Q: The target is a bacterial DUF4298 domain-containing protein: MEQAERIRQMEQRLEKASAATMELSAALDKYLDVQEAIKMLSDYYGSEDWKKDFADDEAGLLPSDLKRGVLSEDGIWNLLSDCQELNVRLREAITKM

The starting binder is an antibody Fv: VH: QVQLQESGPGLVKPSETLSLTCTVSGFMNNHYRWHWVRQAPGKGLEWLGVIRARGSAYYNTPFTSRLTISVDTSKNQFSLKLSSVTAADTAVYYCARNTPNFDMHWGQGTLVTVSS VL: EIVLTQSPDFQSVTPKEKVTITCRASQSVRTYLHWYQQKPDQSPKLLIKHADTLMSGIPSRFSGSGSGTDFTLTINSLEAEDAATYYCQQSLSYPWTFGQGTKLEIK

Co-folded model of the target and the binder:
């Protein structure tokens, strides 16, 4: 009764902590997997290719069904900024543990 | 290290247009955004607006009707024009450069006095 | 518009004491909160970016913390040269906004 209640409570804590740990691990893997893509986006942004693609988009020369969020002035900028902010959050989380 | 220098008239008459230029010692490309900030004597900092290298600008709400920011990347310059000035526009005006990871650099500032 | 409110507006402090300045945002700015020091007749100097990241060349007695709406700048063991006005500033969204400033004087 007291023993069973203690065990039940500790099992619930174990399950919750284990699930949260697995979810964070999976999310971290995804974030690490996209680091090469982030670098390629950063190199593209403001390059000669980007300038040409941006100019062609403004002139209406690109296919109307082409997704072109990468040609906005803010799309890649916002991603790079959000990555910096996330890296700060990760450092702070580690420091507090 | 990038340097930013504000230049323009230090005295402007009421109702006229305040015009300033910021000269930048480095490249003006998409990885940078260019800001104007001002500070009235004895007061706090007030953000005026930002411009991107391709000329897209955003202005602080009180200034949308009288503020124009422009950029000339071939001259490594961006500028500010504030029309219909009053004594309330007397301030030190700063230009600044920012990056996505927030490497913010400021000019020295230039005092503009609005007086008849 | 995101309003930043600093506390206190003014503080007179004895050298070597610990100083704490707070900045409260009217809505979350995540960690897009930065701290500046400004001395008379000088441009603002960035001390700390993104709540907690000390800029190169800034003495380690300066530190920052917080996220969301509540942020703190701490000066451990105040030096005479730290007499200045301190501003917080958010860069989460345009328009960028500054706190009203905290003036720090030495007793």
């Amino acid at each position: 009764m007291e023993q069973a209640e203690r065990i039940r409570q500790m099992e619930q804590r174990l399950e919750k902590a284990s699930a949260a740990t697995m979810e964070l691990s999976a999310a971290l893997d995804k974030y690490l997997d996209v680091q090469e893509a982030i670098k390629m986006l950063s190199d593209y942004y403001g390059s000669e290719d980007w300038k040409k693609d941006f100019a062609d988009d403004e002139a209406g020369l690109l296919p109307s069904d082409l997704k072109r969020g990468v040609l906005s002035e803010d799309g890649i900028w916002n991603l790079l900024s959000d990555c910096q902010e996330l890296n700060v959050r990760l450092r702070e989380a580690i420091t507090k543990m | 290290q990038v340097q930013l220098q504000e230049s323009g008239p230090g005295l402007v008459k009421p109702s006229e247009t305040l015009s300033l230029t910021c000269t930048v010692s480095g490249f003006m490309n998409n990885h940078y955004r260019w800001h104007w900030v001002r500070q009235a004597p004895g007061k706090g900092l007030e953000w005026l607006g930002v411009i991107r290298a391709r000329g897209s600008a955003y202005y602080n709400t009180p200034f949308t009707s009288r503020l124009t920011i422009s950029v000339d990347t071939s001259k490594n310059q961006f500028s500010l024009k504030l029309s219909s000035v009053t004594a309330a526009d007397t301030a030190v005006y700063y230009c600044a450069r920012n990056t996505p990871n927030f490497d913010m650099h400021w000019g020295q500032g230039t005092l503009v006095t609005v007086s008849s | 518009e995101i309003v930043l409110t600093q506390s206190p507006d003014f503080q007179s402090v004895t050298p070597k004491e610990k100083v704490t300045i707070t900045c409260r945002a009217s809505q979350s700015v995540r960690t897009y909160l930065h701290w500046y020091q400004q001395k008379p007749d000088q441009s603002p100097k960035l001390l700390i970016k993104h709540a907690d990241t000390l800029m190169s060349g800034i003495p380690s007695r300066f530190s920052g913390s917080g996220s969301g709406t509540d942020f703190t700048l701490t000066i451990n063991s105040l030096e005479a040269e730290d007499a200045a006005t301190y501003y917080c500033q958010q860069s989460l969204s345009y328009p960028w906004t500054f706190g009203q400033g905290t003036k720090l004087e030495i007793k």

Where does it sit?

A: On a largely helical surface. Binder residues carry H: or L: for heavy or light chain, target residues have no prefix, and numbering is sequential along each chain. The heavy chain covers aromatic Y45, W50, F54 and W77 and the acidic loop residues E73 and D74. The light chain meets the helix bearing D82, E85, V88 and R91. All structures and binding changes here are computed, not measured.

Q: Does L:D52->L weaken binding?

A: No, it is predicted to strengthen it, and this variant becomes the template for further mutations. The CDR-L2 aspartate forms a salt bridge with R91, whereas leucine rests against V88 and E92. Nonpolar contact may suit this spot better than the charge pair.

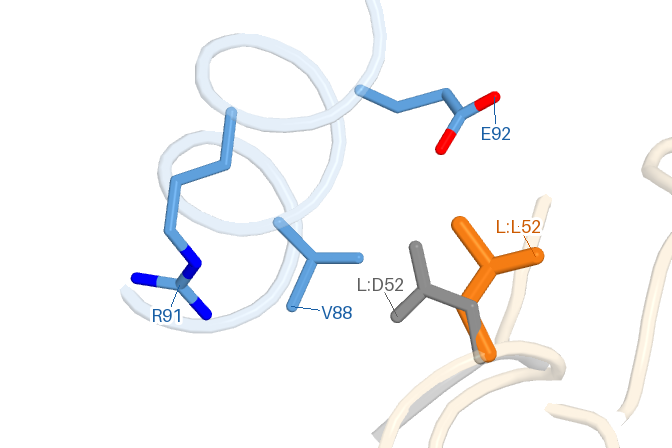
L:D52->L is shown with the old side chain gray, the new one orange, and target residues V88, R91 and E92 blue. These views use one predicted model apiece and draw its polar contacts as dashes; the discussion ignores those that don't recur across predictions.

Q: Will H:N30->H with L:T31->N let the binder engage more strongly?

A: No, less strongly in the prediction, so the template stays. The CDR-H1 histidine keeps Y45 and W50 but loses G46. In CDR-L1, asparagine hydrogen-bonds to E85 through its backbone, where threonine uses its side chain. Either mutation could be responsible.

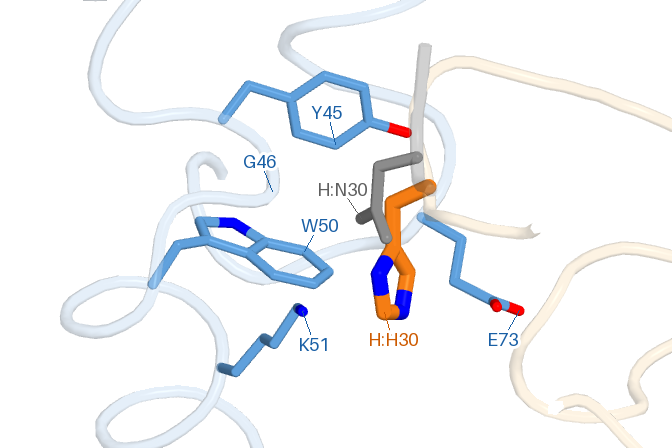
H:N30->H is shown near Y45, G46 and W50.

Q: Which direction does binding move with H:N30->V, H:S56->N and L:L52->N?

A: Predicted binding stays flat, and none is kept. Valine retains Y45 and W50, H:N56 loses serine's hydrogen bond to E73, and L:N52 trades leucine's packing for a hydrogen bond to E92. Gains and losses may cancel.

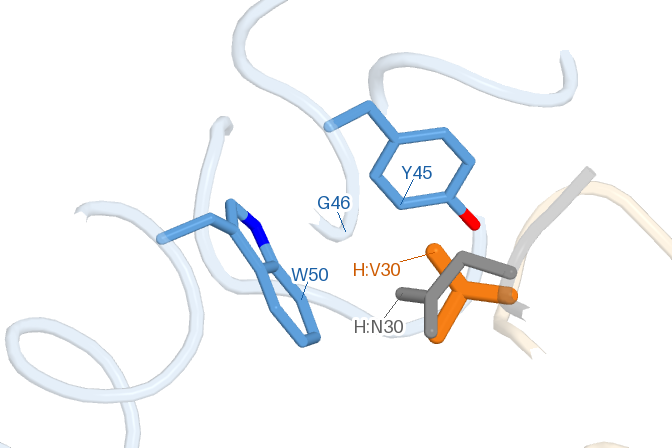
H:N30->V is shown beside Y45, G46 and W50.

Q: For H:Y32->Q with L:L52->F, what is the direction of any change?

A: Upward: modelled binding improves, and both enter the template. Phenylalanine lies against V88 and E92 as leucine does, perhaps covering them more fully. H:32 only grazes W77 before and after. This round cannot apportion the credit.

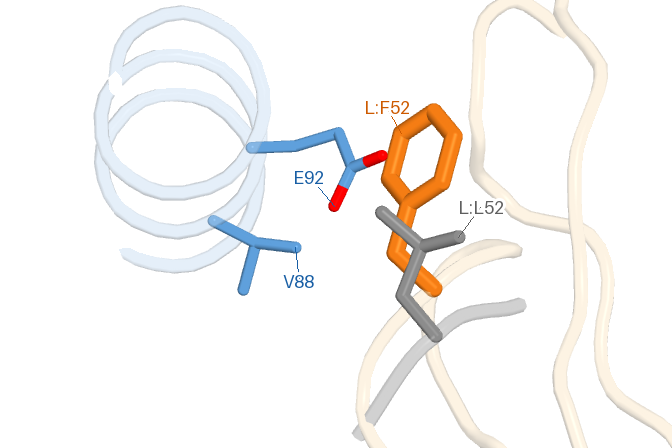
L:L52->F is shown with V88 and E92.

Q: Does H:Q32->A weaken binding?

A: Yes, it is predicted to, so glutamine stays. Both residues merely brush W77, and the contacts do not explain the drop.

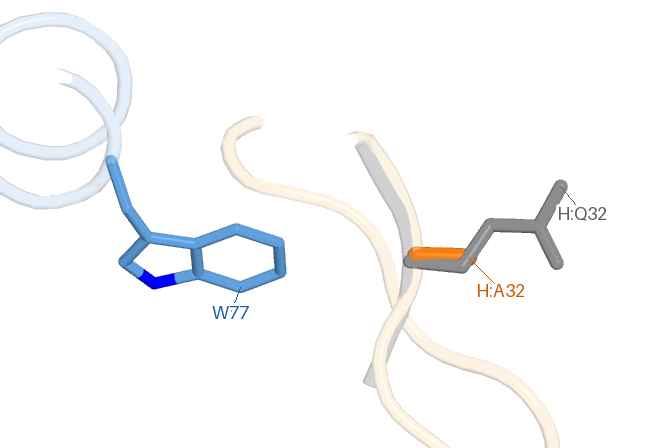
H:Q32->A is shown near W77.

Q: Will H:R33->Y let the binder engage more strongly?

A: No, far less strongly by prediction, and it is dropped. This CDR-H1 arginine forms a salt bridge with D74, hydrogen-bonds to the E73 backbone and lies against W77. The variant cannot be placed reliably, plausibly because neutral tyrosine cannot complement the acidic loop.

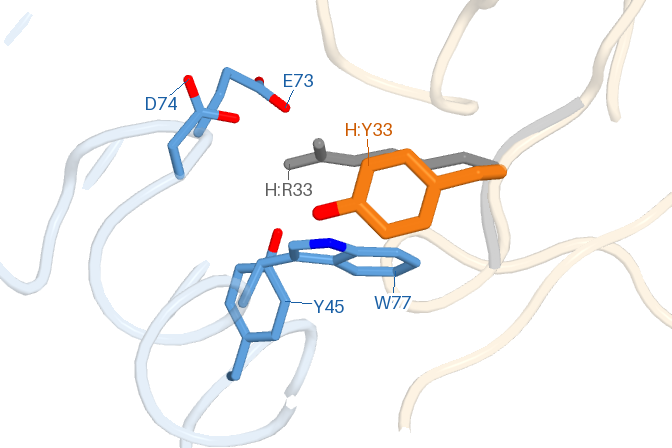
H:R33->Y is overlaid on the template's pose near E73, D74 and W77.

Q: Which way does binding move with H:P100->V and L:F52->L?

A: Downward in the prediction, so neither is kept. The CDR-H3 proline nestles against W77, L80 and S81; valine keeps W77 and L80 but meets S81 through a backbone hydrogen bond. Both L:L52 and L:H50 lose touch with V88. Poorer coverage there may contribute, though the mutations are not separated.

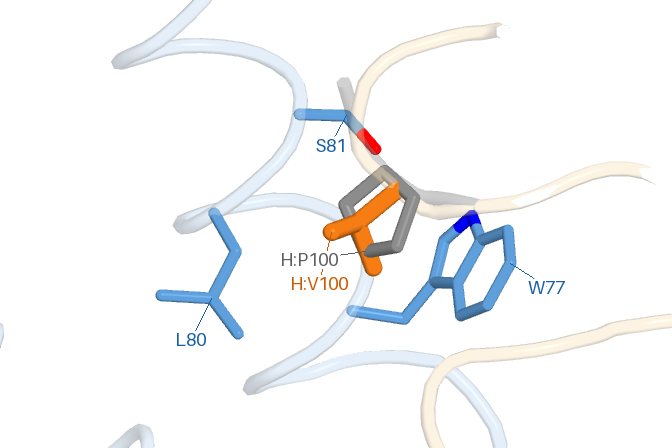
H:P100->V is shown with W77, L80 and S81.

Q: For H:R54->T, H:P100->V and L:Y32->K together, is there a change in either direction?

A: None is predicted, and the template stands. In CDR-H2, threonine keeps W50 and F54 while exchanging arginine's salt bridge with E58 for a hydrogen bond to E73. Valine loses S81. The CDR-L1 lysine forms salt bridges with D82 and E85, which tyrosine cannot, possibly offsetting losses elsewhere.

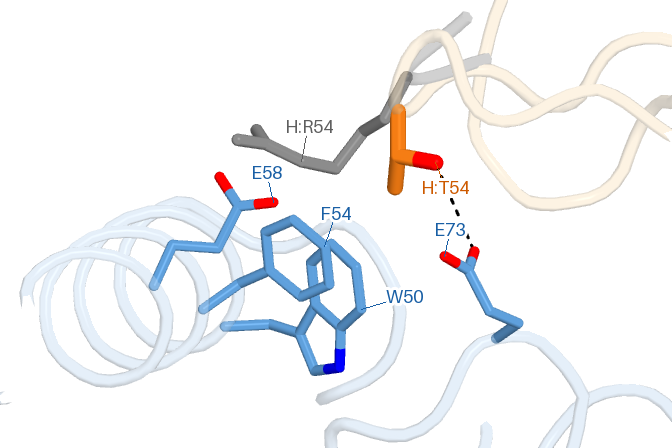
H:R54->T is shown among W50, F54, E58 and E73.

Q: Does H:T99->G with L:H50->Y weaken binding?

A: Yes, predicted binding falls sharply, with no dependable pose, and both are discarded. In the template, H:T99 hardly reaches W77, while L:H50 sits against E85 and V88. Glycine might loosen CDR-H3, or the larger tyrosine might crowd the helix.

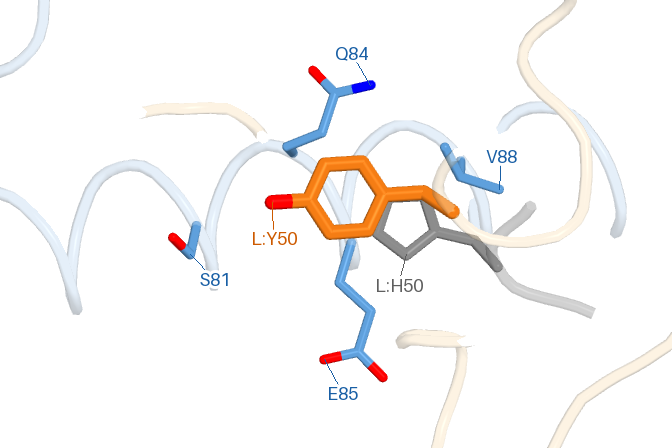
L:H50->Y is shown near S81, Q84, E85 and V88.

Q: Will H:R54->N with L:F52->T give stronger engagement?

A: No, far weaker engagement is predicted, so the template holds. The old residues cover W50 and F54 at one end of the site and V88 and E92 at the other. Smaller polar replacements may weaken both patches, but the variant's placement is too uncertain to tell.

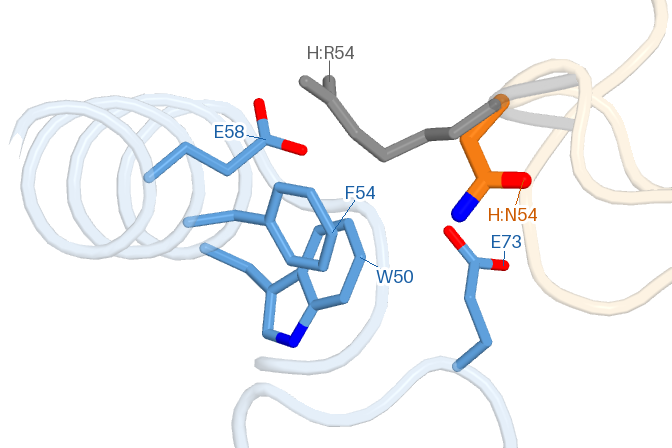
H:R54->N is overlaid on the template's pose near W50, F54, E58 and E73.

Q: Which direction does binding move with H:S56->F?

A: Steeply downward in the prediction, so serine stays. This CDR-H2 residue only skims E73, yet phenylalanine leaves the binder without a convincing fit. A bulky ring probably lacks room beside the acidic loop.

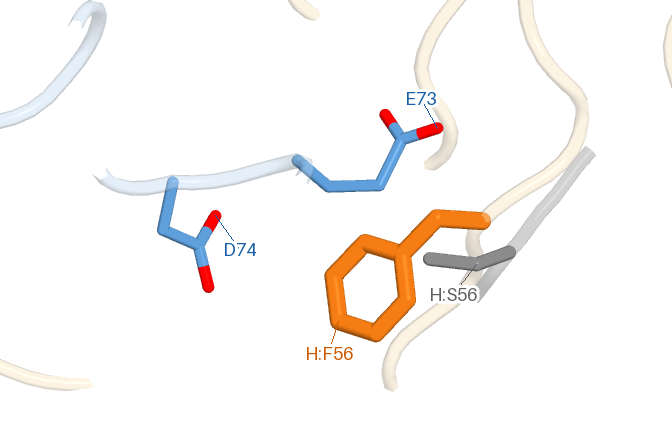
H:S56->F is overlaid on the template's pose beside E73 and D74.

Q: For H:N30->I, what is the direction of any change?

A: Computed binding shows no clear change, and asparagine remains. Isoleucine keeps Y45 and touches W50 instead of G46, apparently an even trade.

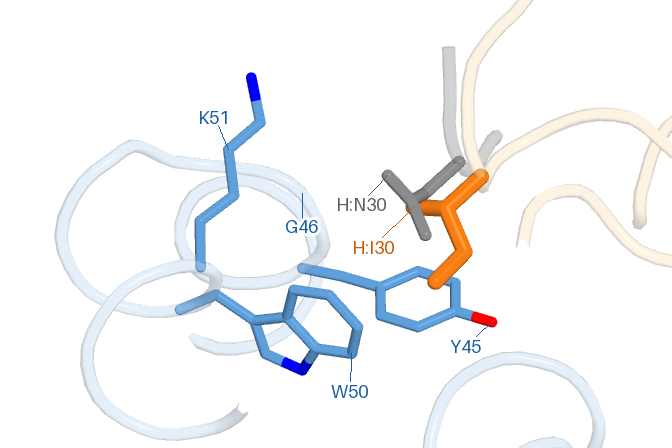
H:N30->I is shown with Y45, G46, W50 and K51.

Q: Do H:Q32->W, H:R33->W and L:T31->Y weaken binding?

A: Yes, greatly in the prediction, and none is kept. No trustworthy pose emerges. The rings replace a glutamine at the fringe of W77, the arginine paired with D74 and a threonine hydrogen-bonded to E85. Losing the arginine might suffice, although added bulk could also matter.

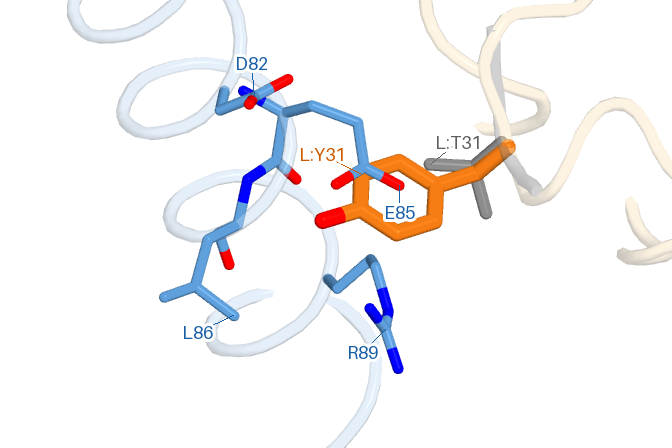
L:T31->Y is overlaid on the template's pose near D82, E85, L86 and R89.

Q: Will H:H31->F with L:Y32->K let the binder engage more strongly?

A: No, about as strongly by prediction, leaving the template unchanged. Phenylalanine contacts Y45 and L80 but gives up histidine's hydrogen bonds to the S42 and Y45 backbone. Lysine again pairs with D82 and E85, which may compensate.

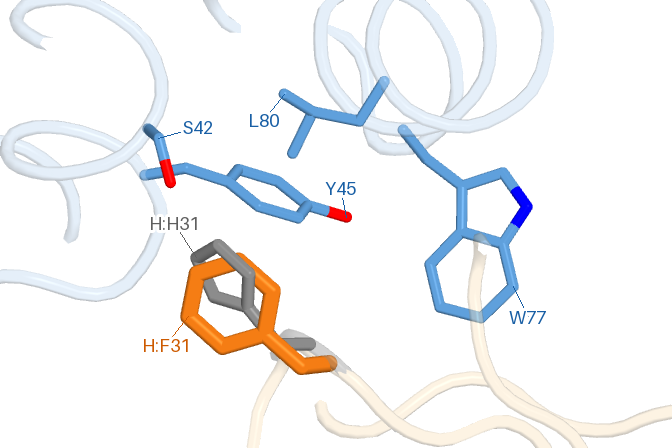
H:H31->F is shown among S42, Y45, W77 and L80.

Q: Which way does binding move with H:R33->M, L:R30->S and L:Y32->F?

A: Far downward in the prediction, without a reliable placement, and all are dropped. They remove the charge facing D74, the charge facing D82 and E85, and the hydroxyl that bonds to D82. Leaving these acids short of partners is a likely cause.

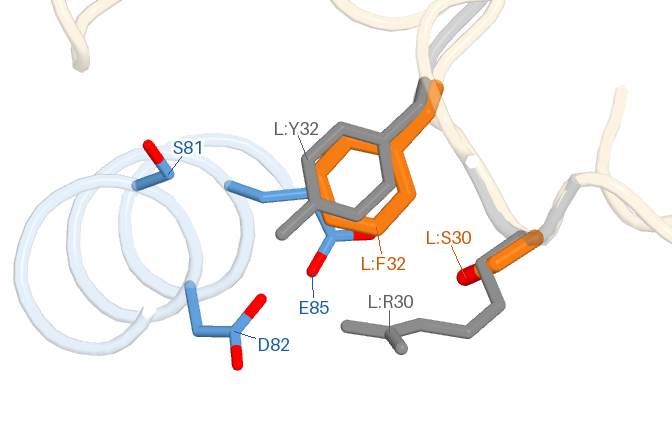
L:Y32->F and L:R30->S are overlaid on the template's pose near S81, D82 and E85.

Q: For H:T99->D, is there a change in either direction?

A: Modelled binding stays level, so threonine remains. Either side chain makes only marginal contact with W77, which may be why the added charge is tolerated.

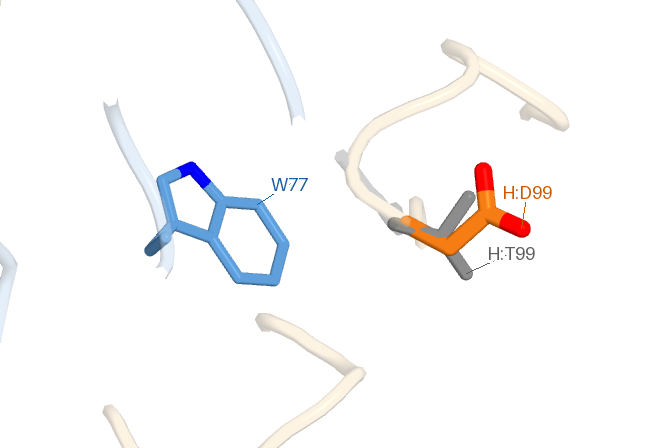
H:T99->D is shown near W77.

Q: Do H:R54->T, L:T31->S and L:Y32->K weaken binding?

A: No, together they are predicted to strengthen it, and all enter the template. H:T54 gives up E58 but keeps W50 and F54, and both touches and hydrogen-bonds to E73. L:S31 loses threonine's side-chain bond to E85 while keeping the backbone bond and contact with E85 and R89. L:K32 hydrogen-bonds to S81 and forms a salt bridge with D82. The same threonine and lysine give a flat result alongside H:P100->V, so keeping proline, adding serine or both may make the difference.

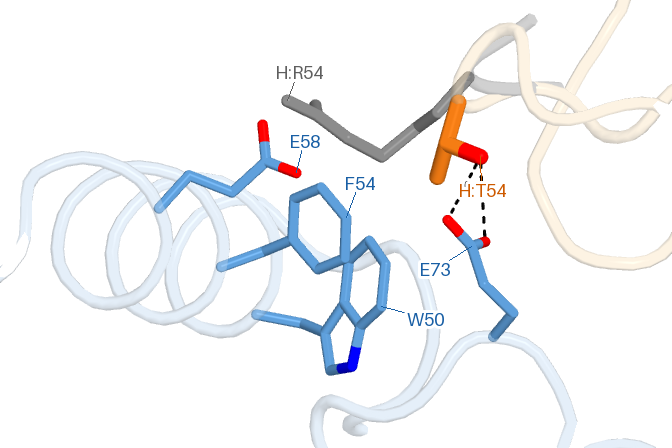
H:R54->T is shown with W50, F54, E58 and E73.

Q: Which design comes out best overall?

A: That last variant, predicted to bind far better than the start, with a confidently modelled interface. It carries H:Y32->Q, H:R54->T, L:T31->S, L:Y32->K and L:D52->F.

Its sequence is: VH: QVQLQESGPGLVKPSETLSLTCTVSGFMNNHQRWHWVRQAPGKGLEWLGVIRATGSAYYNTPFTSRLTISVDTSKNQFSLKLSSVTAADTAVYYCARNTPNFDMHWGQGTLVTVSS VL: EIVLTQSPDFQSVTPKEKVTITCRASQSVRSKLHWYQQKPDQSPKLLIKHAFTLMSGIPSRFSGSGSGTDFTLTINSLEAEDAATYYCQQSLSYPWTFGQGTKLEIK

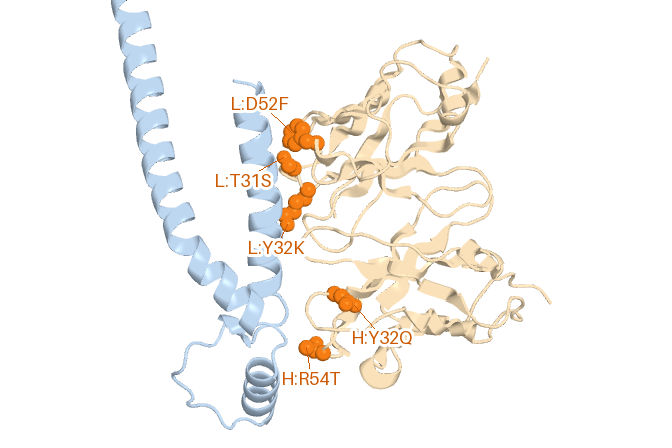
The whole final complex is shown with the target pale blue, the binder pale orange and side chains that differ from the start as orange spheres.

Q: What does this target want from a binder?

A: The predictions favor positive charge facing its acids: H:R33 and H:R52 at E73 and D74, and L:R30 and L:K32 at D82 and E85. The case is clearest for H:R33, since every variant lacking it fares far worse.

Around those charges, they favor close packing, with H:P100 on W77 and L80, H:T54 on W50 and F54, and L:H50 on E85 and V88. At L:52, beside V88, leucine outranks aspartate, and the best design has phenylalanine. They also favor small hydroxyl side chains at H:56 and L:31, and glutamine over alanine at H:32. Isoleucine at H:30 and aspartate at H:99 are tolerated without gain.

They argue against removing the charge at H:33 or placing a bulky ring at H:56. Tyrosine at L:31 or L:50, glycine at H:99, asparagine at H:54 and threonine at L:52 also deserve caution, though each appears only alongside other mutations.